Side-chain replacements in a minibinder for a transcriptional repressor

The target was a transcriptional repressor from Candidatus Saccharibacteria, or possibly one domain of it.

Target sequence: MNNEIILFKNILKEAKLSLTEPRLEVFMILLNAKKPLRAAEISKRRKKANRASIYRTLNLFNELHITNIILRGWTPLVELSDKFQPHHHHITCMVCKKSELINSHKIEESLQEISNQKGYILKQHTVELYGICAKCQAKTDLA

Starting binder sequence: MTRREAVEEVERAGKAAFEAGASKAELDALMESLLAEFRRSMDLRDDVEELLMWPFYSYAQNGKPVFKGIEGLLNQ

Modelled complex:
Amino acid sequence: MNNEIILFKNILKEAKLSLTEPRLEVFMILLNAKKPLRAAEISKRRKKANRASIYRTLNLFNELHITNIILRGWTPLVELSDKFQPHHHHITCMVCKKSELINSHKIEESLQEISNQKGYILKQHTVELYGICAKCQAKTDLA
Amino acid sequence: MTRREAVEEVERAGKAAFEAGASKAELDALMESLLAEFRRSMDLRDDVEELLMWPFYSYAQNGKPVFKGIEGLLNQ
């Protein structure tokens, strides 16, 4: 927990942004969440946030690579980026909308290697997979 | 009005607001005006409002979409 909060503060400082109570509160909600959250769920866990404020904060966090946005069907969900939870990527079934965590050190190594071969210093990445799970494939075959 | 049409409209409005350098108050007023228009022309459920507010503020603040997956779903 302390290392994640230090990293968060440093990201804000490097962007020349203040550590405001709303920003810290949203970060802590996401840090303590066991699953990706809708913006409405984050808003309900705050006492006084208005709806526009949540979207402004979450868009800022996405620009700073503090968070990832995951589409589960039509529902945007938010989670902390792999800077805070390494190897935290998802595969989502487009039919049943269920999402699974995919943790693979090989994905991270491959992205780093490819970037280095192109002469880049890799600053951030997003990996989200969408497909059809085995259960939904079986239903499609029966229909 | 379809969801696709509404998303396209908020994306245009957000882009225009970004280029104009609109203030936070101007963005919020514009979004509320668009939502009021959409309530008259479609069934605007809470989940549909989220799908509109995300791209609006993404374009208005950053000049670009926050996620590409929703655009792909709308193009199907």

All structures and binding effects described here were predicted, and none was measured.

The first trial put isoleucine in place of Phe67, in a binder loop. Computed binding stayed level with that of the starting design, which remained the baseline. Both side chains lay against the target's Ile69, Leu71 and Pro76, suggesting that this nonpolar patch did not require an aromatic ring.

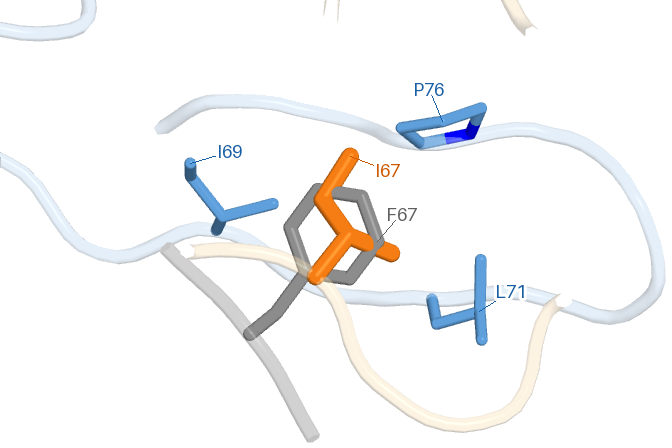
Isoleucine (orange) in place of Phe67 (gray), with target Ile69, Leu71 and Pro76 in blue. The close-ups each come from a single predicted structure, whose polar contacts are dashed; the description keeps to bonds found in a majority of the models.

With proline in place of Asp28, in the binder's second helix, computed binding went down. The aspartate had touched target Ala52 and formed a salt bridge with Arg56, whereas the variant could not be placed reliably. Proline lacks both the charge and a backbone amide hydrogen, so it may also have disturbed the helix.

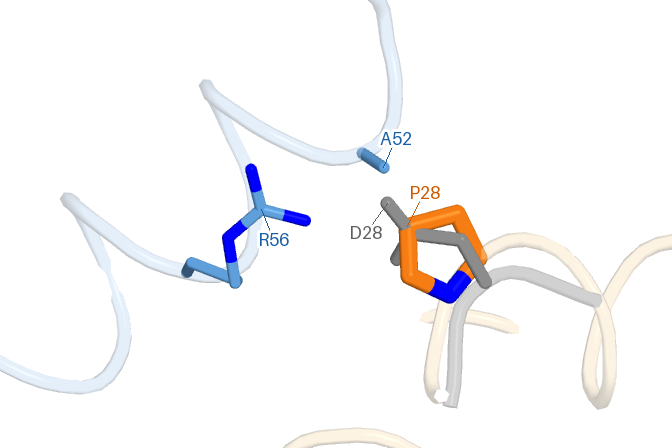
Proline in place of Asp28, overlaid on the earlier pose, with target Ala52 and Arg56.

Isoleucine in place of Gln76, at the binder's C-terminus, left computed binding about the same. The glutamine had no steady partner, and the isoleucine reached target Trp74. A contact at a potentially mobile chain end may have been worth little.

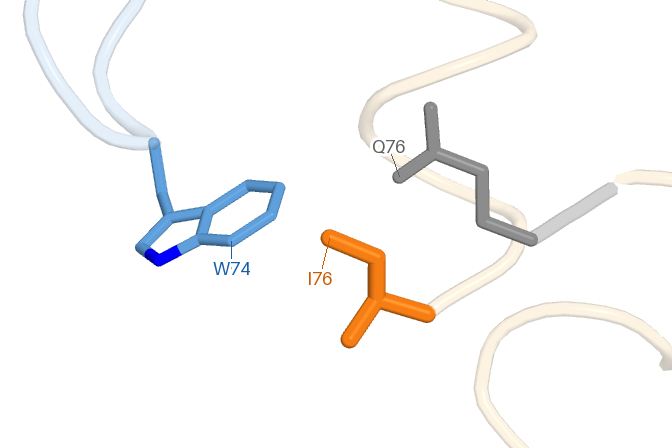
Isoleucine in place of Gln76 near target Trp74, with the old binder overlaid on the new pose.

Next came leucine in place of Gln61, in the binder's third helix, and computed binding went up. Glutamine had rested against target Arg56 and hydrogen-bonded to its backbone; leucine gave up that bond but spread across Ala52, Tyr55 and Arg56. Elsewhere, binder Asp28 exchanged its salt bridge to target Arg56 for a hydrogen bond to the backbone of Arg51, and binder Glu49 lost its bridge to that same Arg51. The gain may have reflected this wider resettling as much as leucine's own packing. The variant became the baseline.

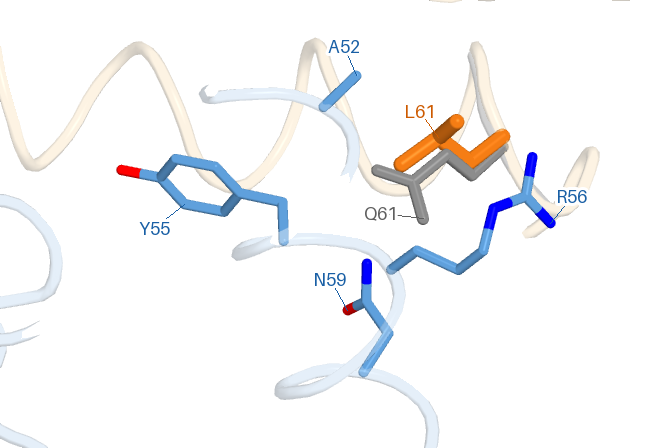
Leucine in place of Gln61, with the old binder overlaid on the new pose, beside target Ala52, Tyr55 and Arg56.

Leucine in place of Glu50, in the same binder helix, sent computed binding sharply down. The glutamate had hydrogen-bonded to the backbone of target Ala39 and Ala40 and touched Pro76. A leucine side chain cannot make such bonds, but without a dependable pose for the variant, their loss could not be separated from a poor fit of its branched shape.

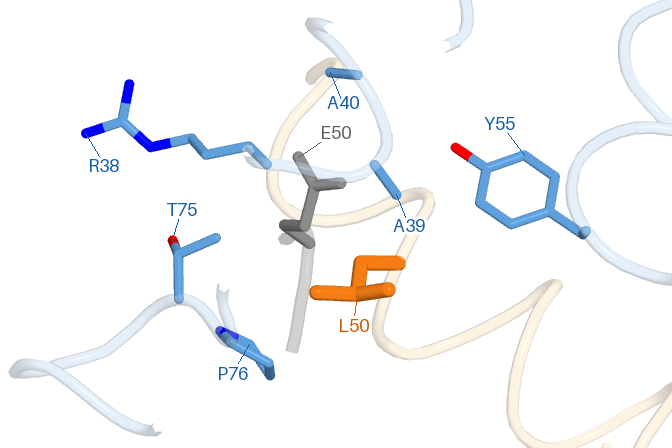
Leucine in place of Glu50, with target Arg38, Ala39, Ala40 and Pro76.

When aspartate was put in place of Lys24, in the binder's second helix, computed binding went up. Lysine had held a positive charge close to target Arg56. Aspartate formed a salt bridge with that arginine and kept the contact with Ala52, so repulsion probably gave way to attraction. Binder Ile70 also met target Leu71, while binder Lys64 lost its bridge to target Glu63. The replacement was carried forward.

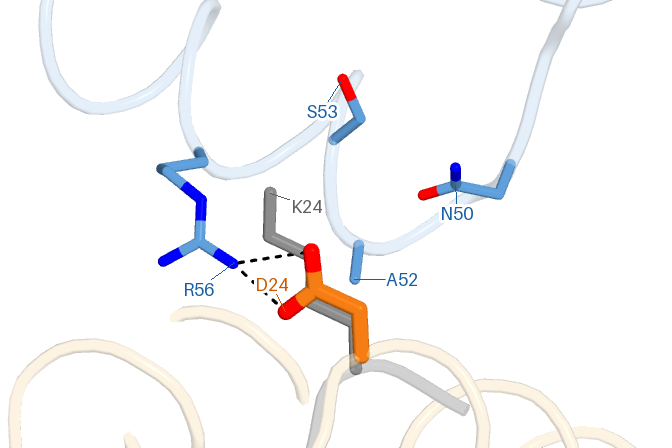
Aspartate in place of Lys24, with target Ala52 and Arg56.

Asparagine in place of Asp47, in the binder's third helix, made no appreciable difference to computed binding. The amide stayed against target Thr75 but let go of Trp74. Neither that contact nor the charge appeared essential, and the baseline stood.

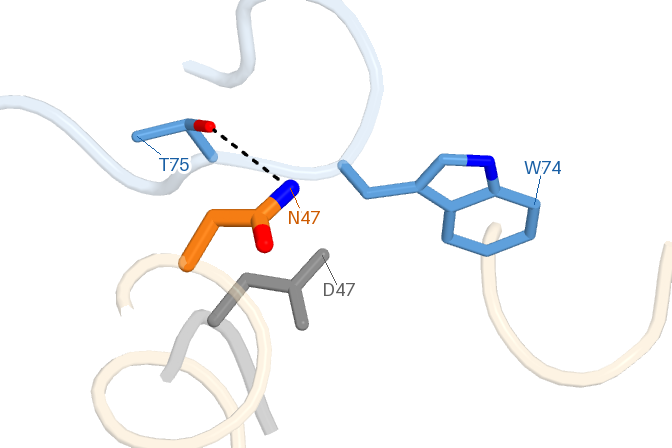
Asparagine in place of Asp47, with target Trp74 and Thr75.

With valine in place of Leu51, a turn along that helix, computed binding held steady. Leucine had leaned on target Trp74, and the shorter valine met Pro76 instead, apparently an even exchange of nonpolar contacts. Valine was not adopted.

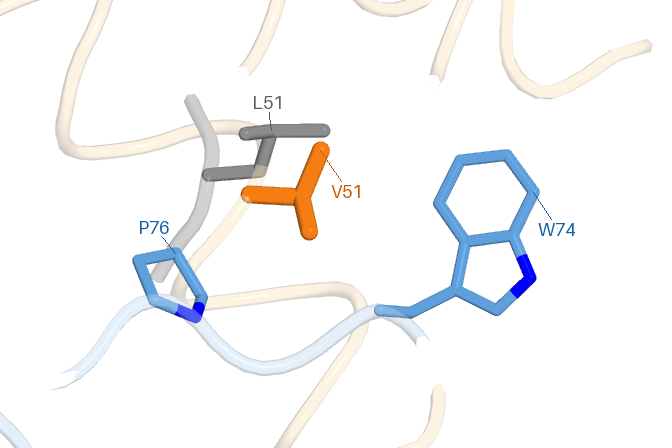
Valine in place of Leu51, with target Trp74 and Pro76.

Phenylalanine was then tried in place of the binder's Leu51, and computed binding went up. Where leucine had reached only target Trp74, the ring spanned Leu71, Trp74 and Pro76, and this fuller coverage was the likely benefit. Binder Val48 also came against Trp74. Binder Glu50 and Lys64 regained salt bridges to target Arg38 and Glu63, respectively, although Glu50 lost its hold on Ala39 and Pro76. This design became the baseline.

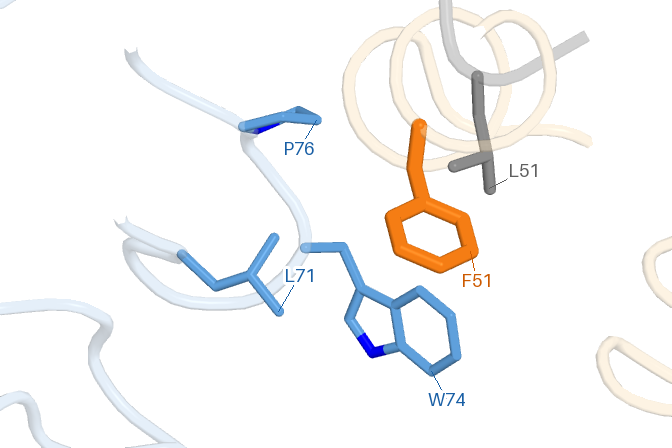
Phenylalanine in place of Leu51, with target Leu71, Trp74 and Pro76.

Glutamate in place of Asp46, early in the binder's third helix, left computed binding essentially unchanged. Neither acid made lasting contact with the target, so the extra length seemed to offer nothing, and aspartate stayed.

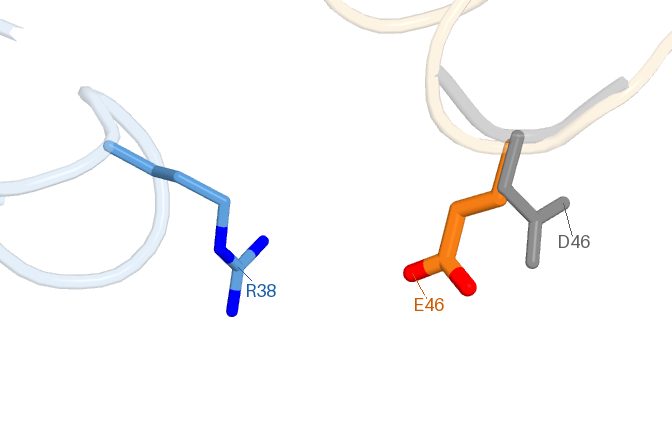
Glutamate in place of Asp46, with target Arg38.

Asparagine in place of Tyr57, further along that helix, brought computed binding down. The tyrosine had covered target Arg51, Ala52 and Tyr55, of which asparagine retained only Tyr55. Binder Val66 also parted from target Asn62. A new hydrogen bond from binder Ser58 to target Asn59 apparently could not repay the lost packing, and tyrosine was kept.

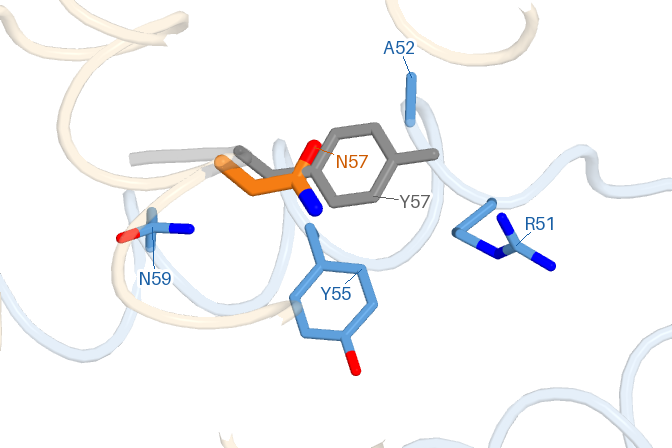
Asparagine in place of Tyr57, with target Arg51, Ala52, Tyr55 and Asn59.

With alanine in place of the binder's Leu61, computed binding scarcely moved. Leucine's contacts with target Tyr55 and Arg56 disappeared, as did those between binder Val66 and target Asn62. In possible compensation, binder Leu27 met target Ala52 and binder Ser58 bonded to target Asn59. Leucine remained in the baseline, although its own packing now looked dispensable.

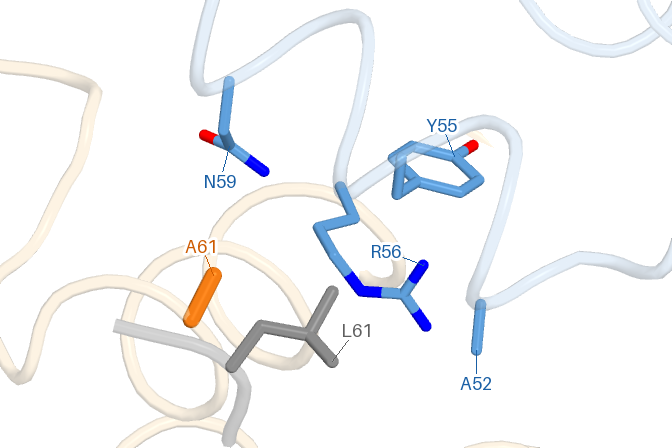
Alanine in place of Leu61, with target Ala52, Tyr55, Arg56 and Asn59.

Tryptophan in place of Phe67, in the binder loop, gave much the same computed binding. The larger ring touched target Ile69 and Leu71 just as phenylalanine had, while binder Leu73 slipped away from target Trp74. The added bulk found no new partner and was not retained.

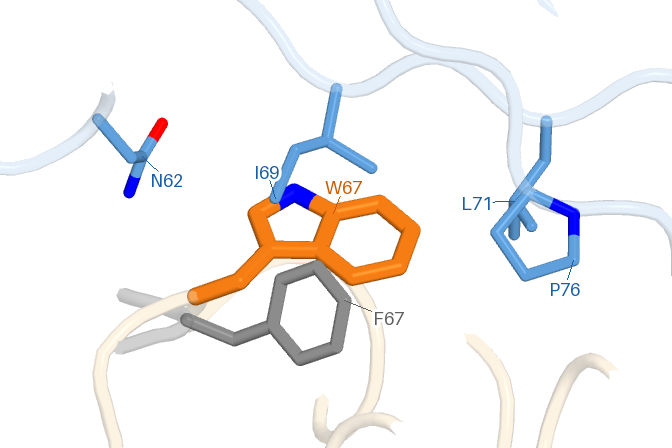
Tryptophan in place of Phe67, with target Ile69 and Leu71.

Methionine in place of the binder's Glu50 kept computed binding level. It lay along target Arg38 as glutamate had, but without the salt bridge or the hydrogen bond to the Ala40 backbone. Those polar links thus seemed dispensable here. A flexible, unbranched chain may have fitted where leucine did not, though the two were tried on different baselines. Glutamate stayed.

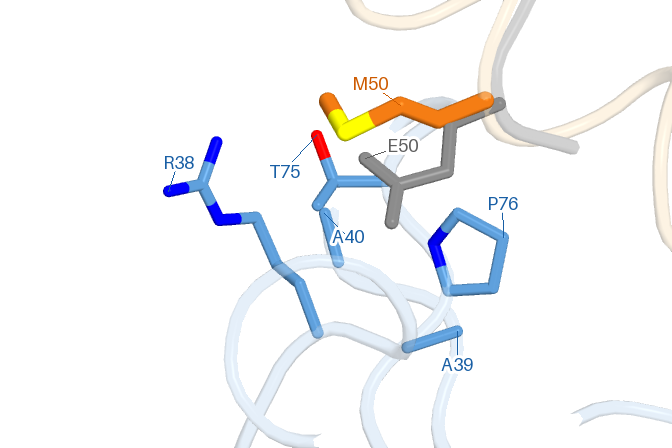
Methionine in place of Glu50, with target Arg38, Ala39 and Ala40.

After asparagine was put in place of the binder's Leu61, computed binding was about as before. Asparagine touched target Arg56 but not Tyr55, and the backbone of binder Val66 lost its hydrogen bond to target Asn62. As with alanine, binder Leu27 reached target Ala52, perhaps offsetting the losses. The baseline was unchanged.

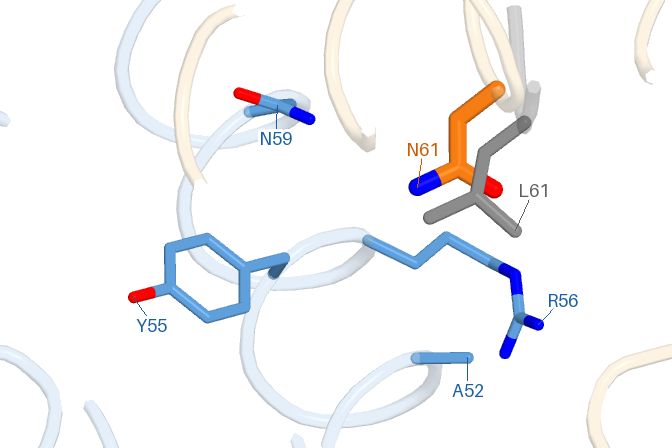
Asparagine in place of Leu61, with target Ala52, Tyr55 and Arg56.

Arginine in place of Met53, in the binder's third helix, moved computed binding neither clearly up nor down. It preserved methionine's packing against target Arg51 and Tyr55 but brought a like charge near Arg51. Binder Glu32 and Glu50 lost their salt bridges to target Arg51 and Arg38, while Glu50 regained a bond to the Ala39 backbone. The contacts did not explain why this cost so little. Methionine was kept.

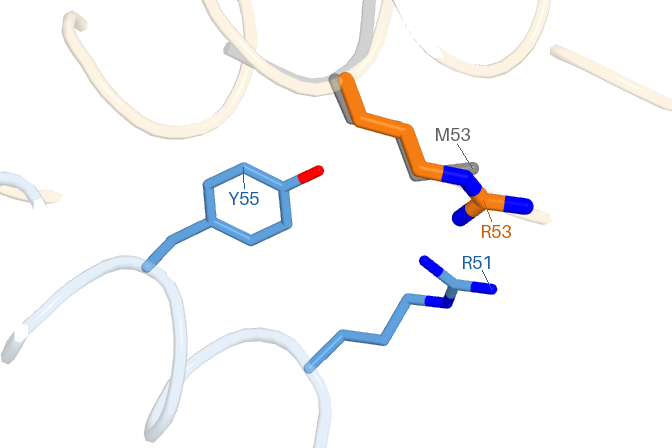
Arginine in place of Met53, with target Arg51 and Tyr55.

The best design overall carried aspartate in place of Lys24, phenylalanine in place of Leu51 and leucine in place of Gln61. Relative to the start, its computed binding went up by a large margin.

Final binder sequence: MTRREAVEEVERAGKAAFEAGASDAELDALMESLLAEFRRSMDLRDDVEEFLMWPFYSYALNGKPVFKGIEGLLNQ

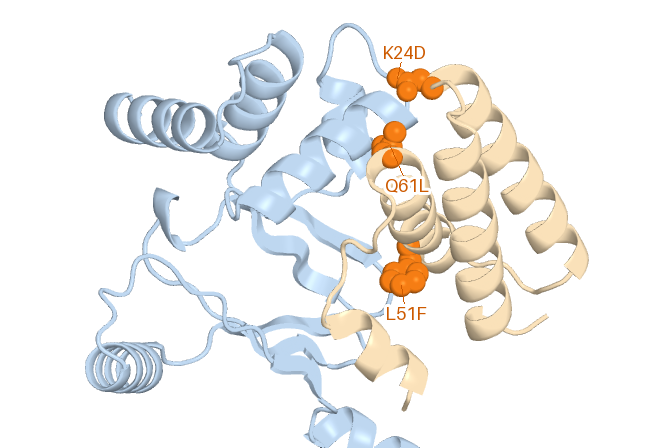
The final complex, with the target pale blue, the binder pale orange and side chains differing from the start as orange spheres.

The predictions favored a binder that met the target's arginines with acids and its nonpolar surfaces with broad rings. On the binder's second helix, this meant Asp24 opposite target Arg56, supported by Asp28 and the unvaried Glu32 near target Arg51. On the third, it meant Phe51 across target Leu71, Trp74 and Pro76, and Tyr57 over target Arg51, Ala52 and Tyr55. Between them, binder Trp54 lay against target Tyr55, Leu58, Ile69, Pro76 and Val78, although no trial tested its importance.

Binder position 50 accepted long, unbranched glutamate or methionine, and position 67 accepted each large nonpolar residue tried. At position 61, leucine was favored over glutamine, but alanine and asparagine later matched it. The predictions argued against lysine at binder position 24, proline at 28, leucine at 50 and a small polar side chain such as asparagine at 57.